Target: DUF433 domain-containing protein from Planctomycetia.

Target sequence: MPTKTETQYHHLEPRPGSNYRQLFLKGRRIRAAVVDEAIHGPDPFTPEEFASEYQVPLEAVREALEYVAQNRPLIEQERDHEAARLRARGLGGPTQG

Starting nanobody, numbered sequentially: QVQLQESGGGLVQPGGSLRLSCTASESIFRIYIMGWYRQISGKERELVARIESEESDGDYSDSVKGRFTITRDNTKNTVYLQMNSLKRGDTAVYYCNALARLSGGLRRIWGQGTQVTVSS

Predicted starting complex, target first:
């Protein structure tokens, strides 16, 4: 079966010019990976709680979770790039933060 | 340990103004969303205003739209809530909230709350 693409998601969209190639919640600056981490992380939301809290359709949350599951290599790669970027900031010394 | 520090609450007359501030600690690596919620006595906590990390405009509940303005200082990890034309029904504990990445991962972070009382 072909993997779903960004054109098959009603509630996700790309953000050209961002540091991330993954899809975002449509109309928000929240990456699909952030939705997945919020639900599966150490302080989890339910999907309903996330949708209510951030005023997006519940289907948008479900699309984000499906998208992450089907694009895990990209999601992990971008997580690793973000972590490296943050470490580089910390290596700039005490006065630069 | 406290990760969000609120200030600016107090007592004000109807029609008056207050400005709330919320500053995230340096241990927070990235903030995706910051906002203000309030809990009116006897009611559930409700959204007041929210701003996403790269937005210039916020989202507002209908009850405060046109009266309250959320702004963000990207250089200080700080959000402000300018509250104008305050009404007695705005009396509540106001909580800062963030969806943010810390060293231990992505967290929902709440402030301890600041009391706003609108009374003559």
């Amino acid at each position: 079966m072909p993997t779903k693409t960004e054109t098959q998601y009603h509630h996700l969209e790309p953000r050209p010019g961002s540091n991330y190639r993954q899809l975002f919640l449509k109309g928000r600056r929240i990456r699909a990976a952030v939705v997945d981490e919020a639900i599966h992380g150490p302080d989890p939301f339910t999907p309903e709680e996330f949708a209510s809290e951030y005023q997006v359709p519940l289907e948008a949350v479900r699309e984000a979770l499906e998208y992450v599951a089907q694009n895990r290599p990209l999601i992990e790669q971008e997580r690793d790039h973000e972590a490296a970027r943050l470490r580089a900031r910390g290596l700039g010394g005490p006065t630069q933060g | 340990q406290v990760q969000l520090q609120e200030s600016g609450g107090g007592l004000v007359q109807p029609g008056g103004s207050l400005r709330l501030s919320c500053t995230a600690s340096e241990s927070i690596f990235r903030i995706y969303i910051m906002g203000w919620y309030r809990q009116i006595s006897g009611k559930e906590r409700e959204l007041v205003a929210r701003i996403e990390s790269e937005e210039s405009d916020g989202d507002y509940s209908d009850s405060v739209k046109g009266r309250f303005t959320i702004t963000r200082d990207n250089t200080k990890n700080t959000v402000y809530l300018q509250m104008n034309s305050l009404k007695r029904g705005d009396t509540a504990v106001y909580y800062c909230n963030a969806l943010a990445r810390l060293s231990g991962g992505l967290r929902r972070i709440w402030g301890q709350g600041t009391q706003v009382t609108v009374s003559s």

All structures and binding outcomes here are computational predictions, and none has been measured.

## Round 1

The starting binder is the first reference, the design to beat. How does L106Y in CDR3 fare against it?

Prediction: Affinity decreases. L106 rests against target E37 and A38, whereas the tyrosine variant cannot be placed reliably. The ring may fit poorly against this helix. The reference stays.

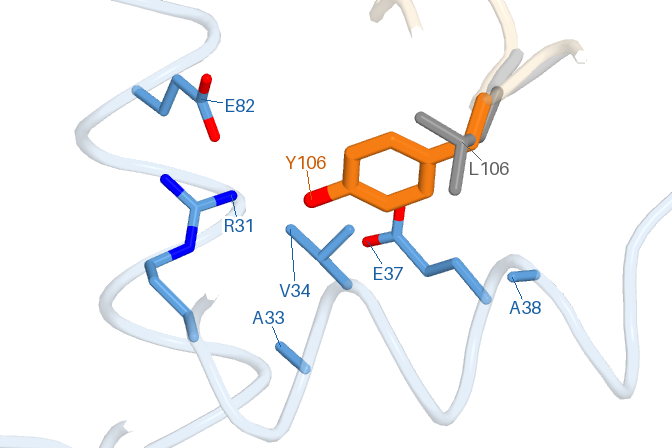
L106Y laid onto the earlier pose near target V34, E37 and A38, with the old side chain gray, the new one orange and target residues blue. These views use one predicted model apiece and draw its polar contacts as dashes; some don't hold up in repeat predictions, and the text doesn't count them.

## Round 2

What does R107Y, in CDR3, do?

Prediction: Affinity increases greatly. Both side chains lie against target P42 and D43. The partners are unchanged, but an aromatic ring plausibly suits the proline surface better than a flexible, charged chain. R107Y enters the reference.

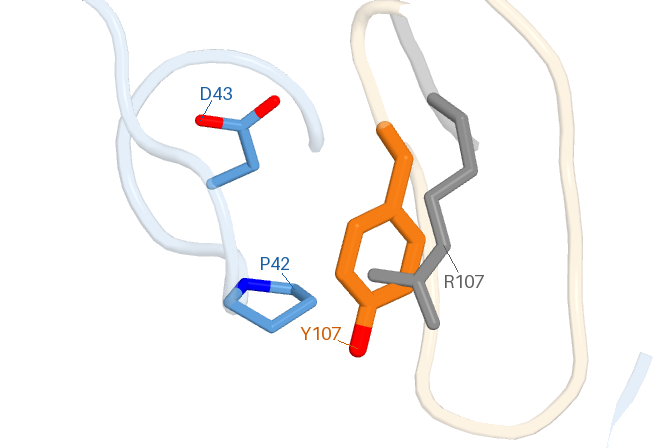
R107Y beside target P42 and D43.

## Round 3

What follows from F29T and Y32W in CDR1, with S103V in CDR3?

Prediction: The variant comes out far behind. T29 loses the phenylalanine's contact with target G93 and P94, W32 adds target R31 to the existing V34 contact, and position 103 has no lasting partner either way. Lost aromatic packing or tryptophan's bulk could be responsible. None is kept.

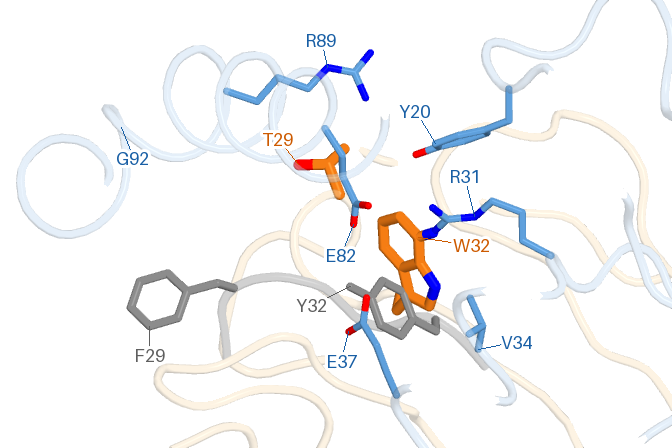
Y32W and F29T with target R31, V34 and G92.

## Round 4

How does R30N in CDR1 compare?

Prediction: Affinity increases. Binder R30 forms a salt bridge with target E82 but sits near the positive target R31. Asparagine hydrogen-bonds to E82 and keeps the contact with target L86, so relief from repulsion may explain the gain. R30N joins the reference.

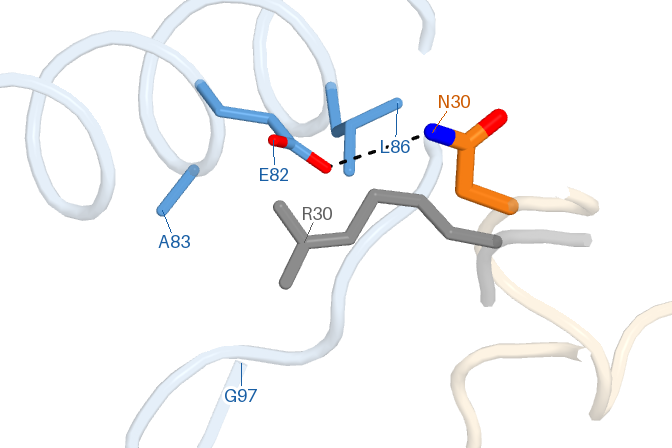
R30N near target E82 and L86.

## Round 5

What happens with N30K in CDR1, plus R101L and R108L in CDR3?

Prediction: Affinity decreases. K30 pairs with target E82 but brings positive charge near target R31 and R85. L101 gives up the salt bridge to target E37. L108 still touches target F45 but loses arginine's bonds to D43 and P44. The pose shifts, and no single cause can be isolated. The reference stands.

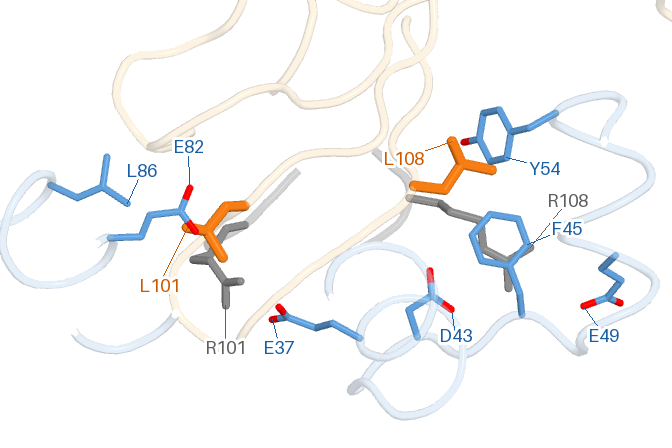
R108L and R101L with target E37, D43 and F45.

## Round 6

What is the effect of E52F in CDR2?

Prediction: It comes out behind. Binder E52 makes a salt bridge to target R28 and a hydrogen bond to the backbone of R29. Phenylalanine lies against target R28, I30 and Y54 but makes neither bond, apparently a poor exchange here. E52 stays.

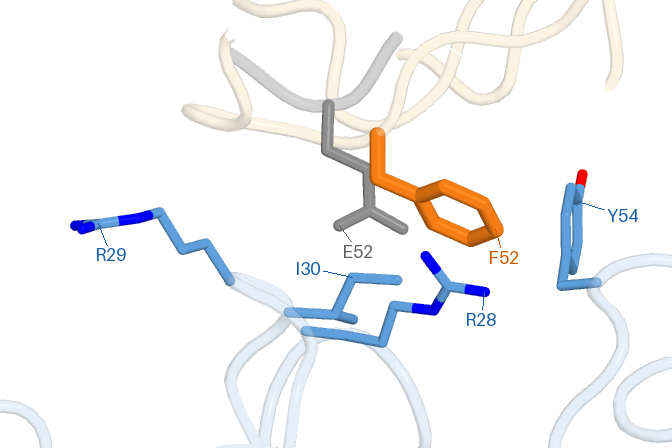
E52F among target R28, R29, I30 and Y54.

## Round 7

How do E52K in CDR2 and L99F and L106K in CDR3 fare together?

Prediction: Affinity decreases sharply, and no dependable pose emerges. Lysine replaces the acid paired with target R28, phenylalanine enlarges a residue that only grazes target V34, F45, F50 and Y54, and the leucine against target E37 and A38 is gone. Any of these could matter, and all are dropped.

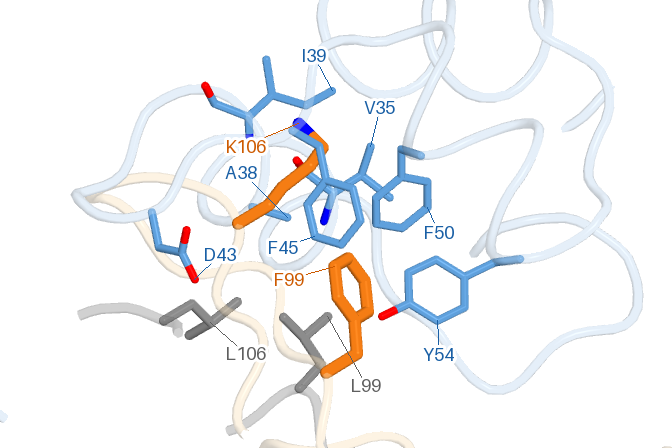
L106K and L99F laid onto the earlier pose near target A38, F45, F50 and Y54.

## Round 8

What comes of F29Y, Y32T and I33F, all in CDR1?

Prediction: The trio falls behind. Y29 adds target L91 and F33 adds target V34, but T32 loses tyrosine's hydrogen bond to target E82. The pose shifts, also breaking the bonds from binder N30 to E82 and from binder R50 to target E53. The added packing seems not to compensate, and the reference holds.

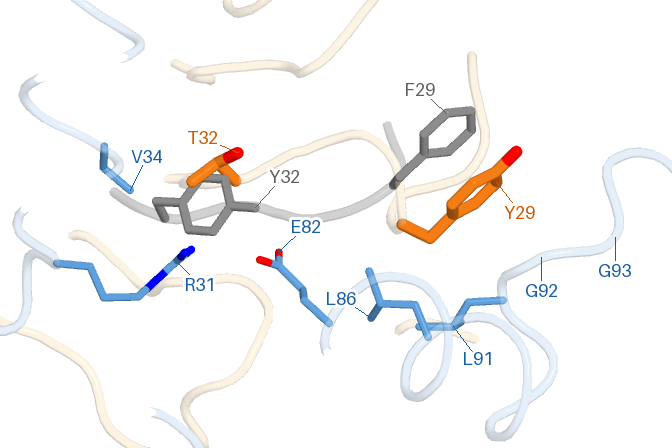
F29Y and Y32T with target V34, E82, L91 and G92.

## Round 9

What about Y32I alone?

Prediction: Affinity decreases greatly. Y32 covers target V34 and hydrogen-bonds to E82, while isoleucine only brushes these and R31. The pose moves, and binder N30 and R50 again lose their bonds. Tyrosine's reach and hydroxyl probably help seat CDR1, and it stays.

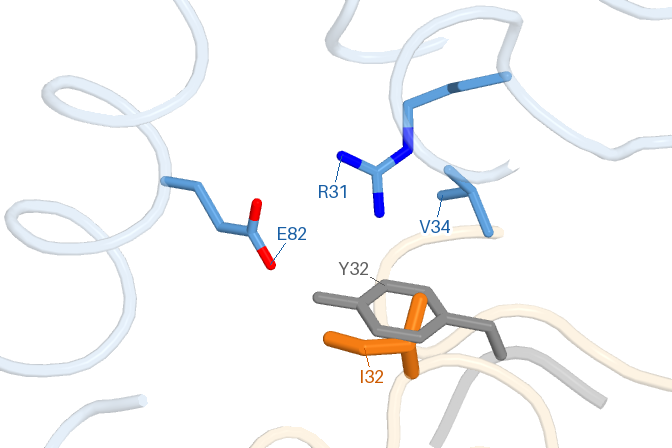
Y32I near target R31, V34 and E82.

## Round 10

How does L106Y do in the current reference?

Prediction: It comes out far behind. Tyrosine touches target E37 but loses leucine's contact with A38. The binder shifts, breaking the links from its Y32, R50 and E52 to target E82, E53 and R28, respectively. As in round 1, the ring appears to fit badly, so L106 remains.

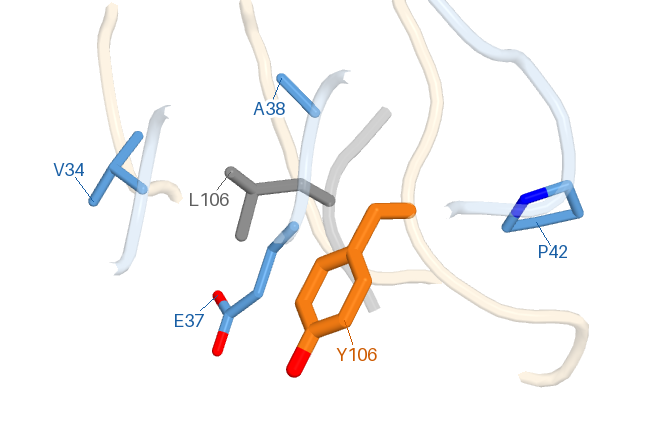
L106Y beside target V34, E37 and A38.

## Round 11

What does G105D in CDR3 bring?

Prediction: A large decrease in affinity. Aspartate makes fuller contact with target P42 than glycine does, but the pose shifts and binder Y32 and R50 lose their bonds to target E82 and E53. The loop may need glycine's flexibility, or the acid may be unwelcome near target D43. G105 is retained.

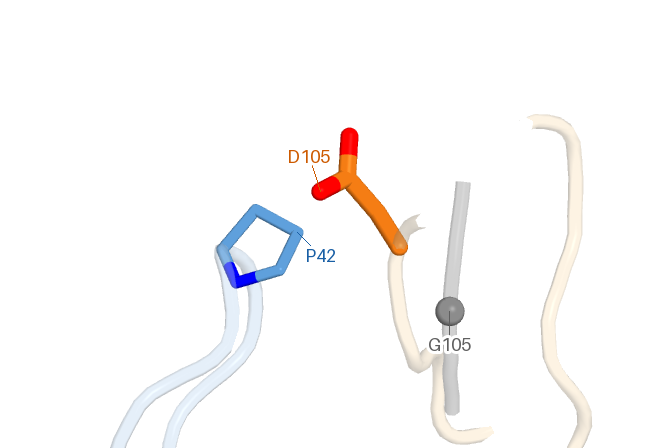
G105D next to target P42.

## Round 12

Where does S53W in CDR2 leave the design?

Prediction: Behind the reference. Serine grazes target R29, whereas tryptophan finds no stable partner. The pose shifts and binder E52 leaves target I30, suggesting that the bulk disturbs the loop. The mutation is discarded.

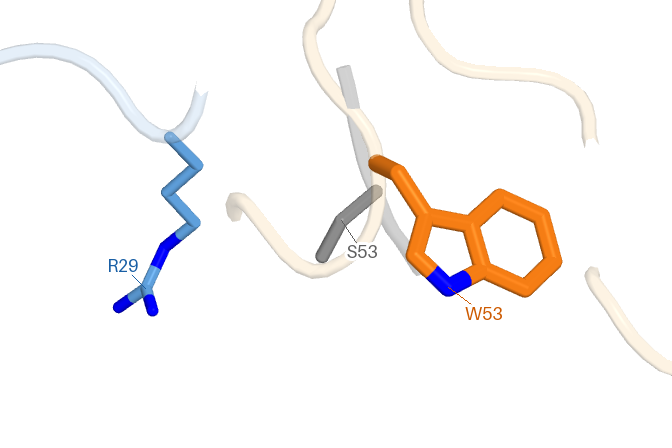
S53W near target R29.

## Round 13

What results from I33V in CDR1, D59S in CDR2 and R108I in CDR3?

Prediction: Affinity decreases steeply. V33 keeps target I30 and Y54 as partners, and S59 loses only a faint contact with target R28. I108 retains target F45 but loses the bonds to D43 and P44, making it the likeliest cause, though this round cannot isolate it. The reference is unchanged.

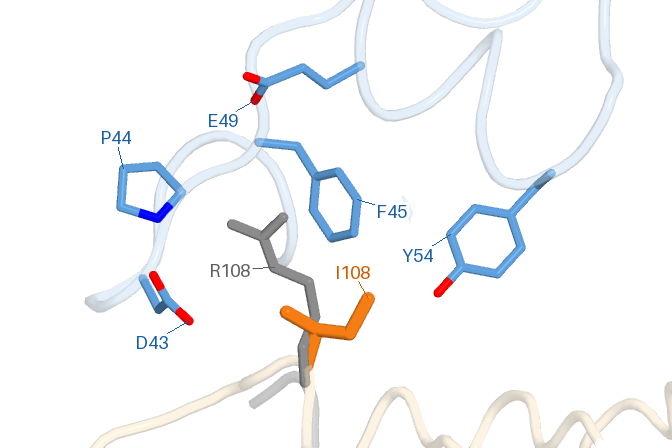
R108I with target D43, P44 and F45.

## Round 14

How does L106F compare with the reference?

Prediction: It ends up far behind. Phenylalanine keeps target E37 but trades A38 for V34, and the shifted pose costs binder N30 and Y32 their bonds to target E82. Since this ring has no hydroxyl, aromatic size or shape is probably the trouble with tyrosine too. Leucine stays.

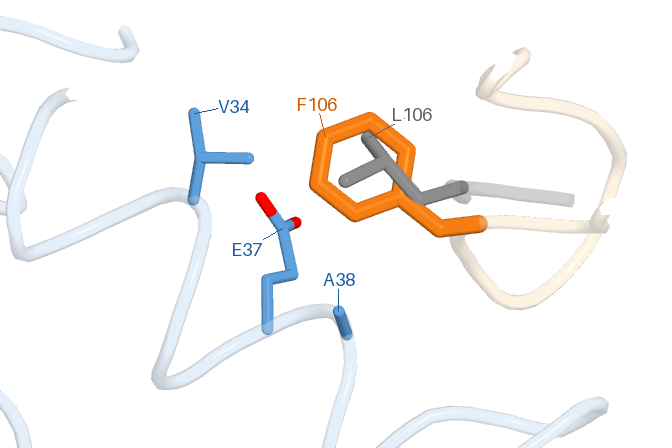
L106F against target V34, E37 and A38.

## Round 15

What happens when N30R in CDR1 accompanies E52F and S53D in CDR2?

Prediction: Affinity increases. Binder R30 bonds to target Y20 and E82, despite the nearby R31. F52 lies against target R28 and I30, while D53 only skims target R29. Binder E55 now takes over E52's salt bridge to R28 and hydrogen bond to the R29 backbone.

That handover may explain why F52 is tolerated after losing in round 6, and the extra acid may complement this arginine-rich loop. No mutation can be credited alone, and all three enter the reference.

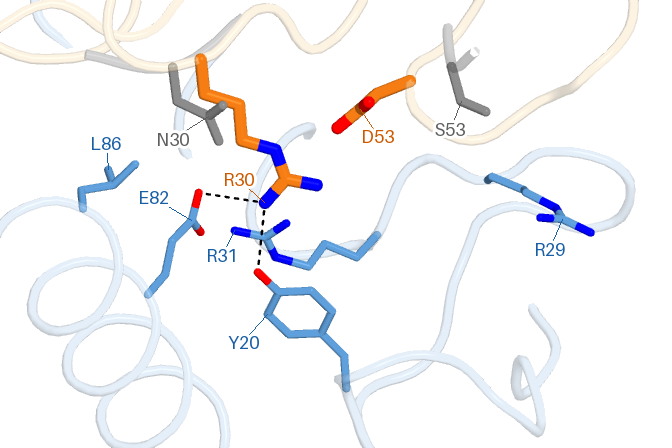
N30R and S53D with target Y20, R29, R31 and E82.

## Round 16

What does R108I do by itself?

Prediction: Affinity decreases greatly. Isoleucine still touches target D43 and F45 and keeps its own backbone bond to D43. It loses arginine's salt bridge to D43 and hydrogen bonds to the backbone of D43 and P44, which suggests that packing cannot replace the charged tip. R108 is kept.

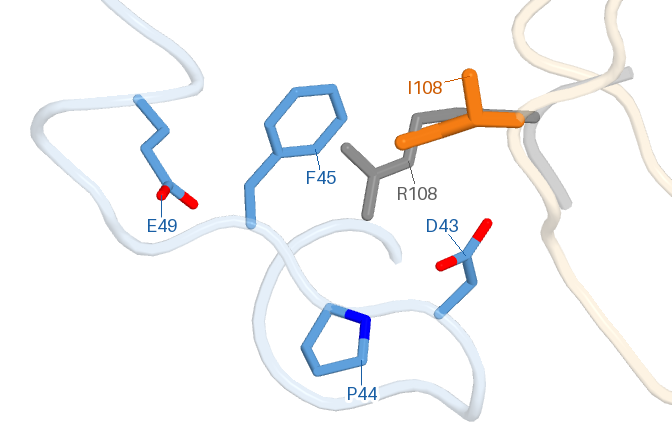
R108I beside target D43, P44 and F45.

## Round 17

How do D59E in CDR2 and G105K and R108Y in CDR3 perform together?

Prediction: They come out behind. E59 keeps the salt bridge to target R28 and adds contacts with R29, while K105 loses glycine's light touch on target E37 and P42. In a different pose, Y108 leaves target D43, P44 and F45 to hydrogen-bond with E53. Losing the arginine plausibly contributes, and none is adopted.

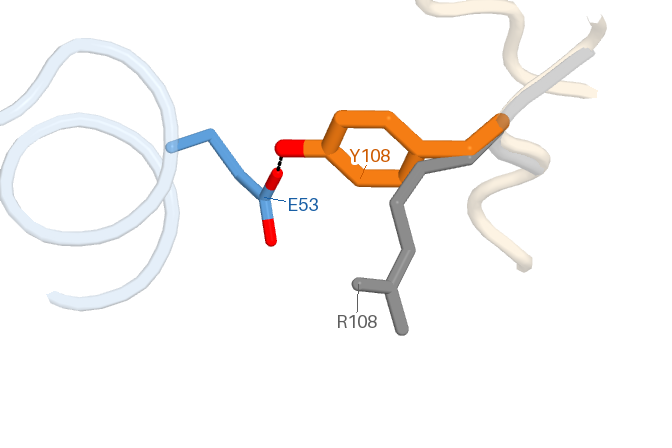
R108Y near target E53, with the old binder laid onto the new pose.

## What the target wants

The best design comes from round 15. It differs from the start by E52F, S53D and R107Y and comes out far ahead of it in the prediction, with a confidently modelled interface.

Final sequence: QVQLQESGGGLVQPGGSLRLSCTASESIFRIYIMGWYRQISGKERELVARIFDEESDGDYSDSVKGRFTITRDNTKNTVYLQMNSLKRGDTAVYYCNALARLSGGLYRIWGQGTQVTVSS

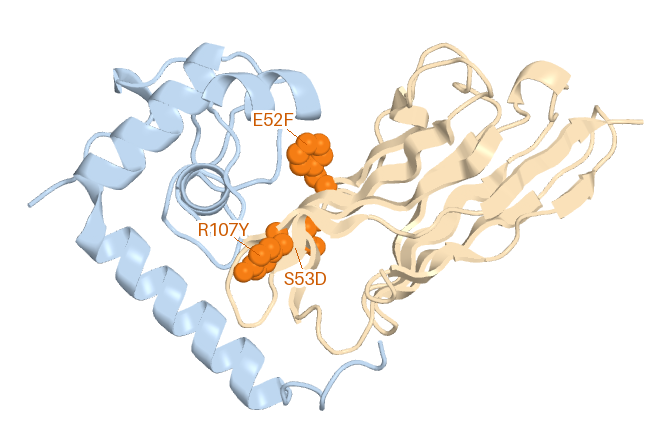
The final complex, with the target pale blue, the binder pale orange and side chains that differ from the start as orange spheres.

In CDR3, the predictions favor leucine at 106 against target E37 and A38, tyrosine at 107 against target P42 and D43, and arginine at 108 bonded to target D43 and P44. Glycine is preferred at 105, and binder R101 pairs with target E37.

In CDR1, they favor tyrosine at 32, spanning target V34 and E82, and a polar partner for E82 at 30, either asparagine or arginine depending on the accompanying residues. Binder F29 and I33 supply hydrophobic contact with target L86 and with I30 and Y54, respectively.

In CDR2, the favored design offers acids at 54, 55 and 59 to target R15 and R28, and binder R50 joins framework Y37 in holding target E53. Phenylalanine at 52 comes out ahead only alongside binder R30 and D53.

The predictions argue against rings at 106, aspartate at 105, tryptophan at 53, and isoleucine at 32 or 108. Added packing is seldom favored when it costs the polar bonds that appear to hold the pose.